# A nanobody at the surface of ribosomal protein uS8

The surface covered by this nanobody combines a helix, a neighbouring strand whose backbone is available for hydrogen bonding, and nearby loops. It belongs to the target, small ribosomal subunit protein uS8 from Candidatus Jorgensenbacteria. All structures and binding effects described here are model predictions, and experiments might show otherwise.

Target sequence: MYLNFLTKIKNARAAGRKTLRTGYGRMELAIAEELCQAGFLDKIELKGKPLKKELEIFLKGKRQIRGFKFFSKPSVKNYCGYRKLPSIKSGYGLLILSTSKGIKNGEMAKKEKVGGQLLFGVW

Starting nanobody: DVQLVESGGGLVHPGGSLRLSCAASGRTSGYKFMGWFRQAPGKDREFVAAISSNAYLMYYADSVQGRFTISRDNDKNSVYLQMNSLKPEDTAVYYCAAFRGPDFDSEYVPDAYWGRGTQVTVSS

Modelled complex:
């Protein structure tokens, strides 16, 4: 589910699109917010009625997306404790994981001492 | 404990522009959203726009999409609504609100703080 979302972002950026419209999901929104905060995306707009929302994602952040590393897929889940969270590109990149406290970047997960399912790295 | 003061309302011709401001004071922590609602005489209050505290997430009513832009300046604890291409149907009292989550409708915003409102009139 989130893998399709990331693939849409990757493809839309490769096509030179300024925005991407996609279906609303809490996980997708949380991932997009982390990407915005890290500078990979510009901003997010919610569209539609409150019960039938879509996301419009403005793709041109201050940082270029140079690559993704995917840790989990539908059939294979990678869980990691907070003490063993991997570094992405020696700290240059951003790690995103799913925790009991929601979607977190790796730095915040370490600070809050919470591990989770590794989702992806981006740089 | 949050106080909201709106400004920037007025009279404009159709097609004109206005910029509303809302200054917040008090304890704003825990209120992820600030935004705007409006109420025309004899009508129910309706949602206009909202922006998250980190300013990366915006939400617009369909009726204002593409014409209105919400923004915020966290250093001044203020939220702005730039209203372009104004129509007579935009005539209303505009209320600033601070609230916790996106789970609201045009009539119900639980645990919200409200400003006193600013009048916007669009007429020939």
């Amino acid at each position: 589910m989130y893998l399709n979302f990331l693939t849409k972002i990757k493809n839309a950026r490769a096509a030179g699109r300024k925005t991407l419209r996609t279906g609303y999901g809490r996980m997708e929104l949380a991932i997009a917010e982390e990407l915005c905060q890290a500078g990979f995306l510009d901003k997010i707009e919610l569209k539609g009625k409150p019960l039938k929302k879509e996301l419009e994602i403005f793709l041109k952040g201050k940082r270029q997306i140079r690559g993704f590393k995917f840790f989990s897929k539908p059939s294979v889940k990678n869980y990691c404790g907070y003490r063993k969270l991997p570094s992405i590109k020696s700290g240059y990149g951003l790690l995103i994981l799913s925790t009991s406290k929601g979607i977190k970047n790796g730095e915040m997960a370490k600070k809050e001492k919470v591990g989770g399912q590794l989702l992806f790295g981006v740089w | 404990d949050v106080q909201l003061v709106e400004s920037g309302g007025g009279l404009v011709h159709p097609g004109g522009s206005l910029r509303l401001s809302c200054a917040a004071s008090g304890r704003t922590s825990g209120y992820k959203f600030m935004g705007w609602f409006r109420q025309a005489p004899g009508k129910d209050r309706e949602f206009v726009a909202a922006i998250s505290s980190n300013a990366y997430l915006m939400y617009y009513a369909d009726s204002v999409q593409g014409r209105f832009t919400i923004s915020r300046d966290n250093d001044k604890n203020s939220v702005y609504l730039q209203m372009n291409s104004l129509k007579p149907e935009d005539t209303a009292v505009y209320y600033c609100a601070a609230f916790r989550g996106p789970d609201f409708d045009s009539e119900y915003v639980p645990d919200a703080y409200w400003g006193r409102g600013t009048q916007v009139t669009v007429s020939s």

Numbering is sequential along each chain and follows no antibody scheme. The target's helix presents Leu29, Glu33, Cys36 and Gln37, its strand runs from Lys43 to Lys47, and its loops supply Tyr24, Gly48, Lys49 and Lys53.

The starting binder engages mainly through its second complementarity-determining region (CDR2). Its Tyr56 and Met58 form backbone hydrogen bonds with the target's strand, while Leu57 and Tyr59 lie against nonpolar side chains. From CDR1, Lys32 makes a salt bridge to the target's Glu33. Every replacement below is in the binder, and each variant is built on the running best and compared with it.

## CDR2 along the target's strand

In silico, the affinity of the variant combining Tyr56His and Tyr59Gly is on par with the starting design, which remains the running best. Histidine keeps the tyrosine's contacts with the target's Cys36 and Gln37 and its backbone bond to Ile44. Glycine only grazes the target's Leu46, giving up the packing of Tyr59 and its hydrogen bond to the Gly48 backbone. Tyr59 may contribute little overall, although the two replacements could also offset each other.

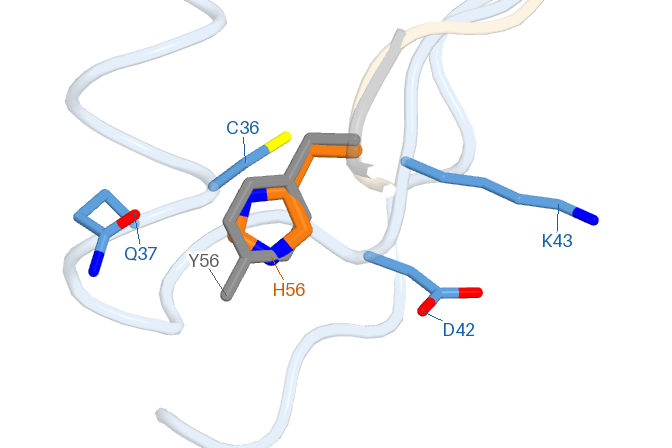
Tyr56His near the target's Cys36 and Gln37, with the old side chain in gray, the new one in orange and target residues in blue. In every panel, a dashed line is a polar contact in that particular model; a bond that most other predictions lack is treated as absent in the text.

With Tyr59Ile alone, predicted affinity for the target rises sharply. Isoleucine still rests against the target's Leu46 but has no hydroxyl to offer Gly48. The binder's Leu57 loses touch with Leu46, while framework residue Tyr60 gains a backbone hydrogen bond to it. A compact, β-branched side chain favors extended backbone, so it plausibly lets the two chains pair more closely while keeping the nonpolar contact. This variant becomes the running best.

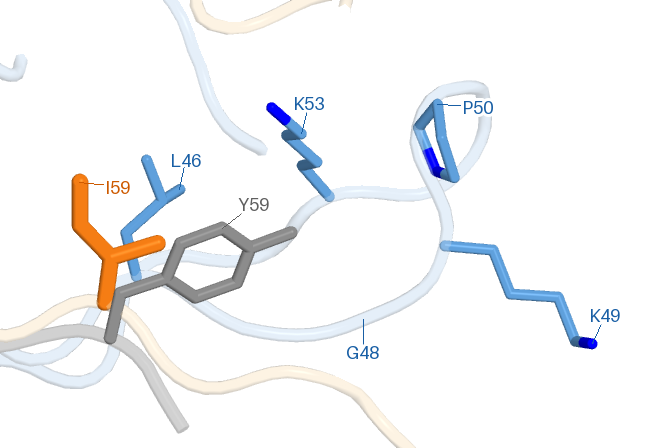
Tyr59Ile beside the target's Leu46, Gly48 and Lys49.

## The CDR3 edge and the helix face

For Asp105Asn, in CDR3, the computed result is parity with the running best. Both aspartate and asparagine merely brush the target's Pro50 and Lys53. The negative charge seems to gain little from the nearby lysine, and the replacement is not kept.

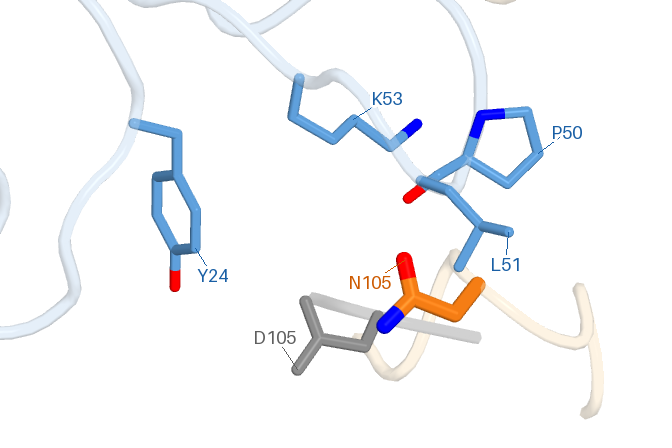
Asp105Asn near the target's Pro50 and Lys53.

The verdict on Tyr56Asp together with Leu57Gln is much poorer predicted binding. Tyr56 had lain against the target's Cys36 and Gln37, and Leu57 against Leu29 and Ile44. The variant cannot be placed reliably on the target, so its contacts are unknown. Burying polar groups on this partly hydrophobic surface would probably be costly, but the loss cannot be assigned to either replacement. Both are dropped.

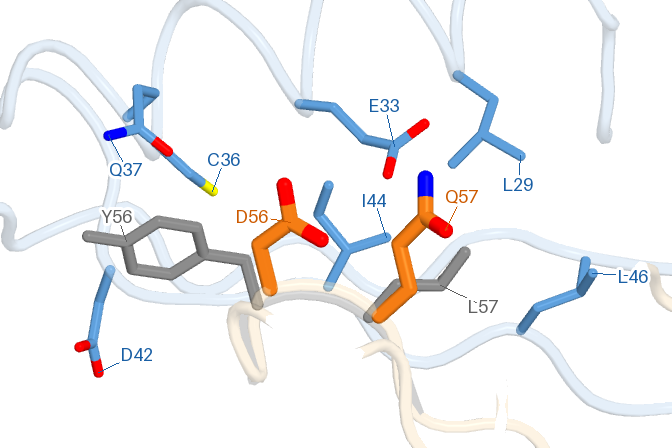
Tyr56Asp and Leu57Gln laid onto the earlier design's pose, near the target's Leu29, Cys36, Gln37 and Ile44.

Pairing Tyr56Trp with Asp105Asn weakens modelled binding. Tryptophan retains the contacts with the target's Cys36, Gln37 and Ile44 backbone, while Asn105 now skims only Pro50. Because Asp105Asn alone is neutral, tryptophan is the likelier cause. The contacts do not explain why, though its larger ring system may fit awkwardly against the helix. The running best stands.

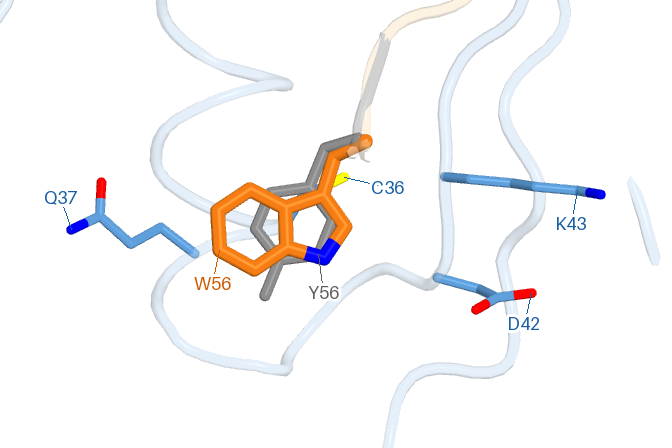
Tyr56Trp beside the target's Cys36 and Gln37.

The Leu57Val variant is about level with the running best in computed affinity. Valine keeps the leucine's contacts with the target's Leu29 and Ile44 and also meets Glu33 and Leu46. Hydrogen bonds appear from the binder's Asn54, Gln65 and Pro102 backbone to the target's Glu33, Lys47 and Lys53, respectively, but the bond between Tyr60 and Leu46 disappears. A smaller aliphatic residue thus seems acceptable, though additional contacts need not add up to a gain. Leu57 stays.

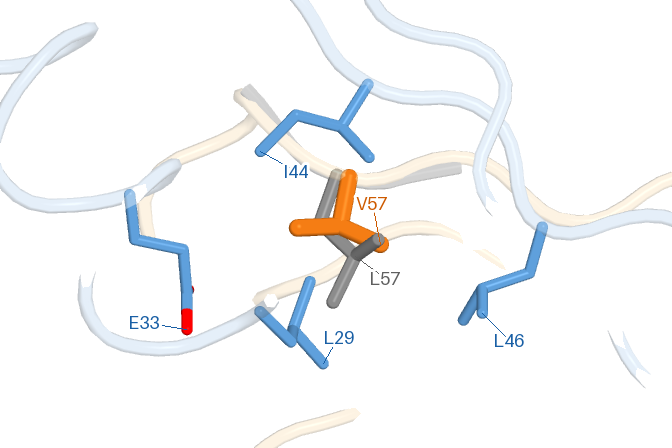
Leu57Val among the target's Leu29, Glu33, Ile44 and Leu46.

With Asp105His, affinity will probably stay put. Histidine makes no lasting contact with the target, giving up even the faint approach of aspartate to Pro50 and Lys53. This position appears peripheral, and Asp105 is retained.

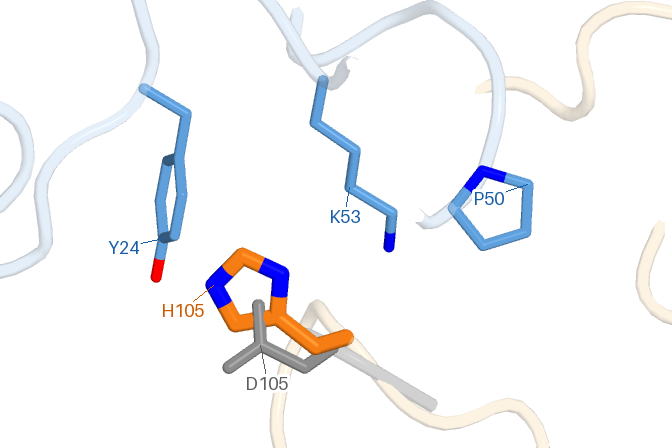
Asp105His near the target's Tyr24, Pro50 and Lys53.

When Leu57Gln is combined with Ser106Ile, the prediction is a large loss relative to the running best. Again no dependable placement emerges, and neither replacement is kept. Ser106 has no persistent target contact, whereas Leu57 covers the target's Leu29 and Ile44. Glutamine, shared by both variants that lack a clear placement, is the main suspect, since its amide would shed water to face hydrocarbon. It is not tested alone, however.

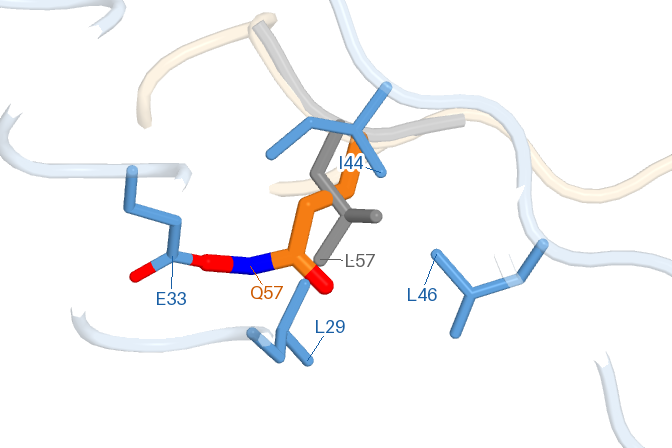
Leu57Gln near the target's Leu29, Ile44 and Leu46.

Tyr56Ile comes out with improved predicted binding. Isoleucine preserves the contacts with the target's Cys36 and Gln37 and the backbone bond to Ile44, and now also nestles against Ile44. The binder's Asn54 gains a hydrogen bond to Gln37, and its Met58 settles against Glu45. A branched aliphatic group seems to fit between helix and strand better than the rings of tyrosine or tryptophan. This variant is the new running best.

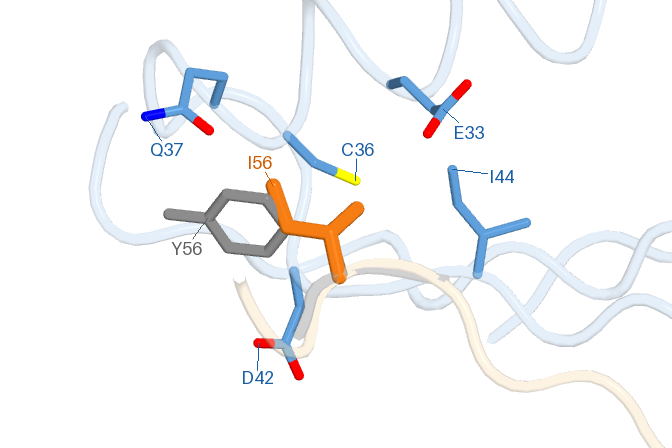
Tyr56Ile beside the target's Cys36, Gln37 and Ile44.

## The patch around Leu46

Together, the CDR3 replacements Phe104Val and Glu107Tyr strengthen modelled binding. Neither original residue holds a steady contact with the target. Val104 now sits against the target's Tyr24 and Leu46 and hydrogen-bonds through its backbone to Lys53, which also bonds to Tyr107. Valine may fit where phenylalanine does not, extending the nonpolar cover of Leu46, while the tyrosine supplies a polar partner for the lysine. Their contributions cannot be separated, and both pass into the running best.

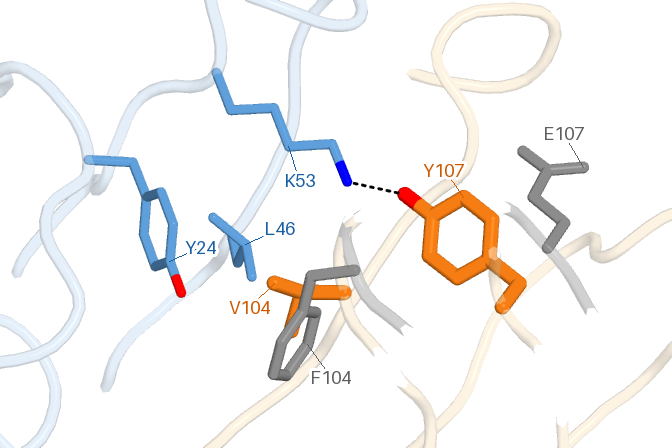
Phe104Val and Glu107Tyr with the target's Tyr24, Leu46 and Lys53.

In silico, affinity declines for the variant carrying Leu57Thr and Val104Tyr. Threonine hydrogen-bonds to the target's Glu33 but abandons the leucine's packing with Leu29 and Ile44. Tyr104 keeps the Leu46 contact and the backbone bond to Lys53, exchanging Tyr24 for Leu29. Since the similarly shaped valine is tolerated at position 57, threonine's polarity is a plausible liability, but the ring at position 104 could also be responsible. Neither is adopted.

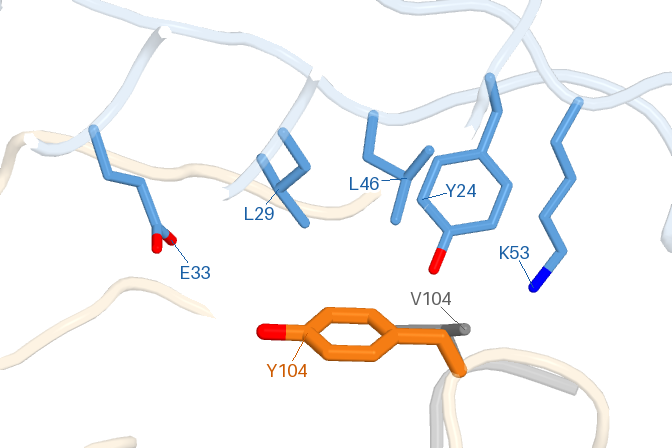
Val104Tyr near the target's Tyr24, Leu29, Leu46 and Lys53.

If Ile59Tyr is introduced, restoring the original residue, affinity is expected to fall steeply. Tyrosine touches the target's Leu46 as isoleucine does, so the differences lie nearby. The binder's Tyr60 loses its backbone bond to Leu46, Val104 loses contact with that same leucine, and Tyr107 no longer bonds to Lys53. The ring may disturb the seating of both the strand pairing and CDR3. Ile59 stays.

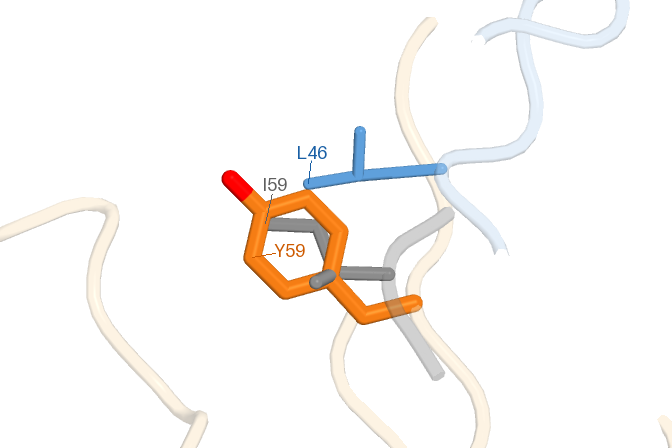
Ile59Tyr beside the target's Leu46.

## Side chains flanking the backbone pairing

For Met58Leu, the model finds binding comparable to the running best. Methionine lies along the target's Lys43 and Glu45, whose side chains offer hydrocarbon stems beneath their charged tips. Leucine keeps the Glu45 contact and the backbone bonds to Ile44 and Leu46, suggesting that the Lys43 contact is dispensable. Met58 is retained.

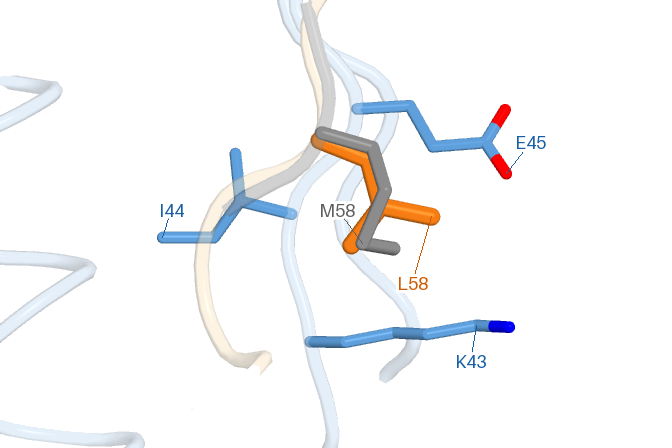
Met58Leu alongside the target's Lys43, Ile44 and Glu45.

The predicted outcome of Ile59Phe is far poorer binding. Phenylalanine still meets the target's Leu46, but the backbone bond from Tyr60 to that residue is lost. So are the hydrogen bond from the binder's Asn54 to Gln37 and the contact of its Asp62 with Lys49. As phenylalanine and tyrosine fare alike, ring bulk or the loss of β-branching is a likelier cause than the tyrosine hydroxyl. The running best is unchanged.

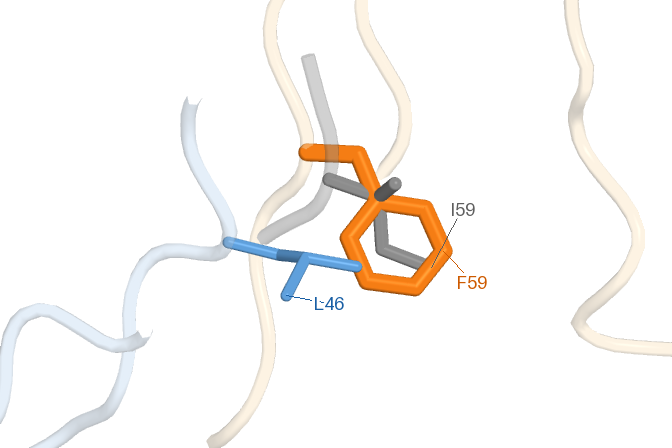
Ile59Phe beside the target's Leu46.

The computed effect of Met58Val is to weaken binding. The backbone bonds to the target's Ile44 and Leu46 survive, but packing with both Lys43 and Glu45 is gone. Valine is probably too short to reach Glu45, which methionine and leucine both touch, so a preference for strand conformation is not enough here. The replacement is not kept.

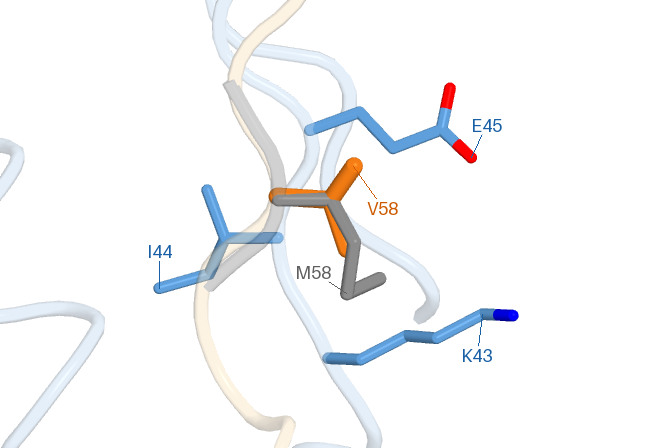
Met58Val alongside the target's Lys43, Ile44 and Glu45.

## The assembled interface

The overall best design carries Tyr56Ile, Tyr59Ile, Phe104Val and Glu107Tyr. Its predicted binding is far better than that of the starting nanobody, and its interface is modelled with confidence.

Final nanobody: DVQLVESGGGLVHPGGSLRLSCAASGRTSGYKFMGWFRQAPGKDREFVAAISSNAILMIYADSVQGRFTISRDNDKNSVYLQMNSLKPEDTAVYYCAAFRGPDVDSYYVPDAYWGRGTQVTVSS

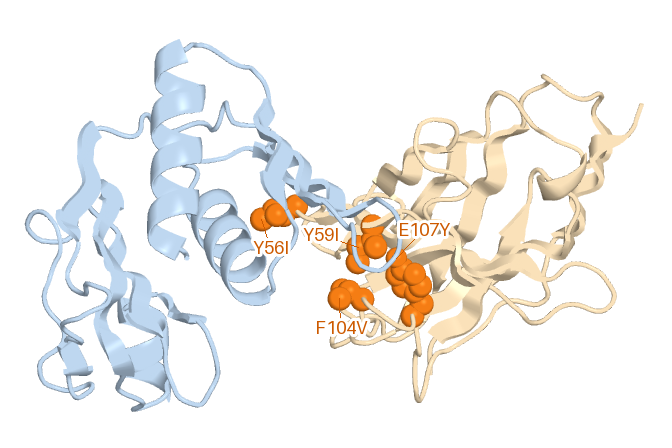
The whole final complex, with the target in pale blue, the binder in pale orange and the side chains that differ from the start as orange spheres.

The predictions favor a binder that pairs its backbone with the target's Ile44 and Leu46, through positions 56, 58 and 60, and flanks that pairing with aliphatic side chains. Isoleucine is preferred at position 56, between helix and strand, and most strongly at position 59, against Leu46. Position 57 takes leucine or valine over the target's Leu29 and Ile44. Position 58 needs the reach of methionine or leucine to lie along Glu45.

In CDR3, the favored combination is Val104 against the target's Tyr24 and Leu46 with Tyr107 bonding to Lys53, while position 105 accepts aspartate, asparagine or histidine. Polar contacts ring this core: the binder's Lys32 and Asp62 form salt bridges with Glu33 and Lys49, and its Asn54 and Gln65 hydrogen-bond to Gln37 and the Gly48 backbone. None of these rim residues is tested by replacement.

The predictions argue most clearly against aromatic rings at position 59, and also against valine at 58. Tryptophan at 56 and polar residues at 57 look unfavorable too, although that evidence comes from paired replacements.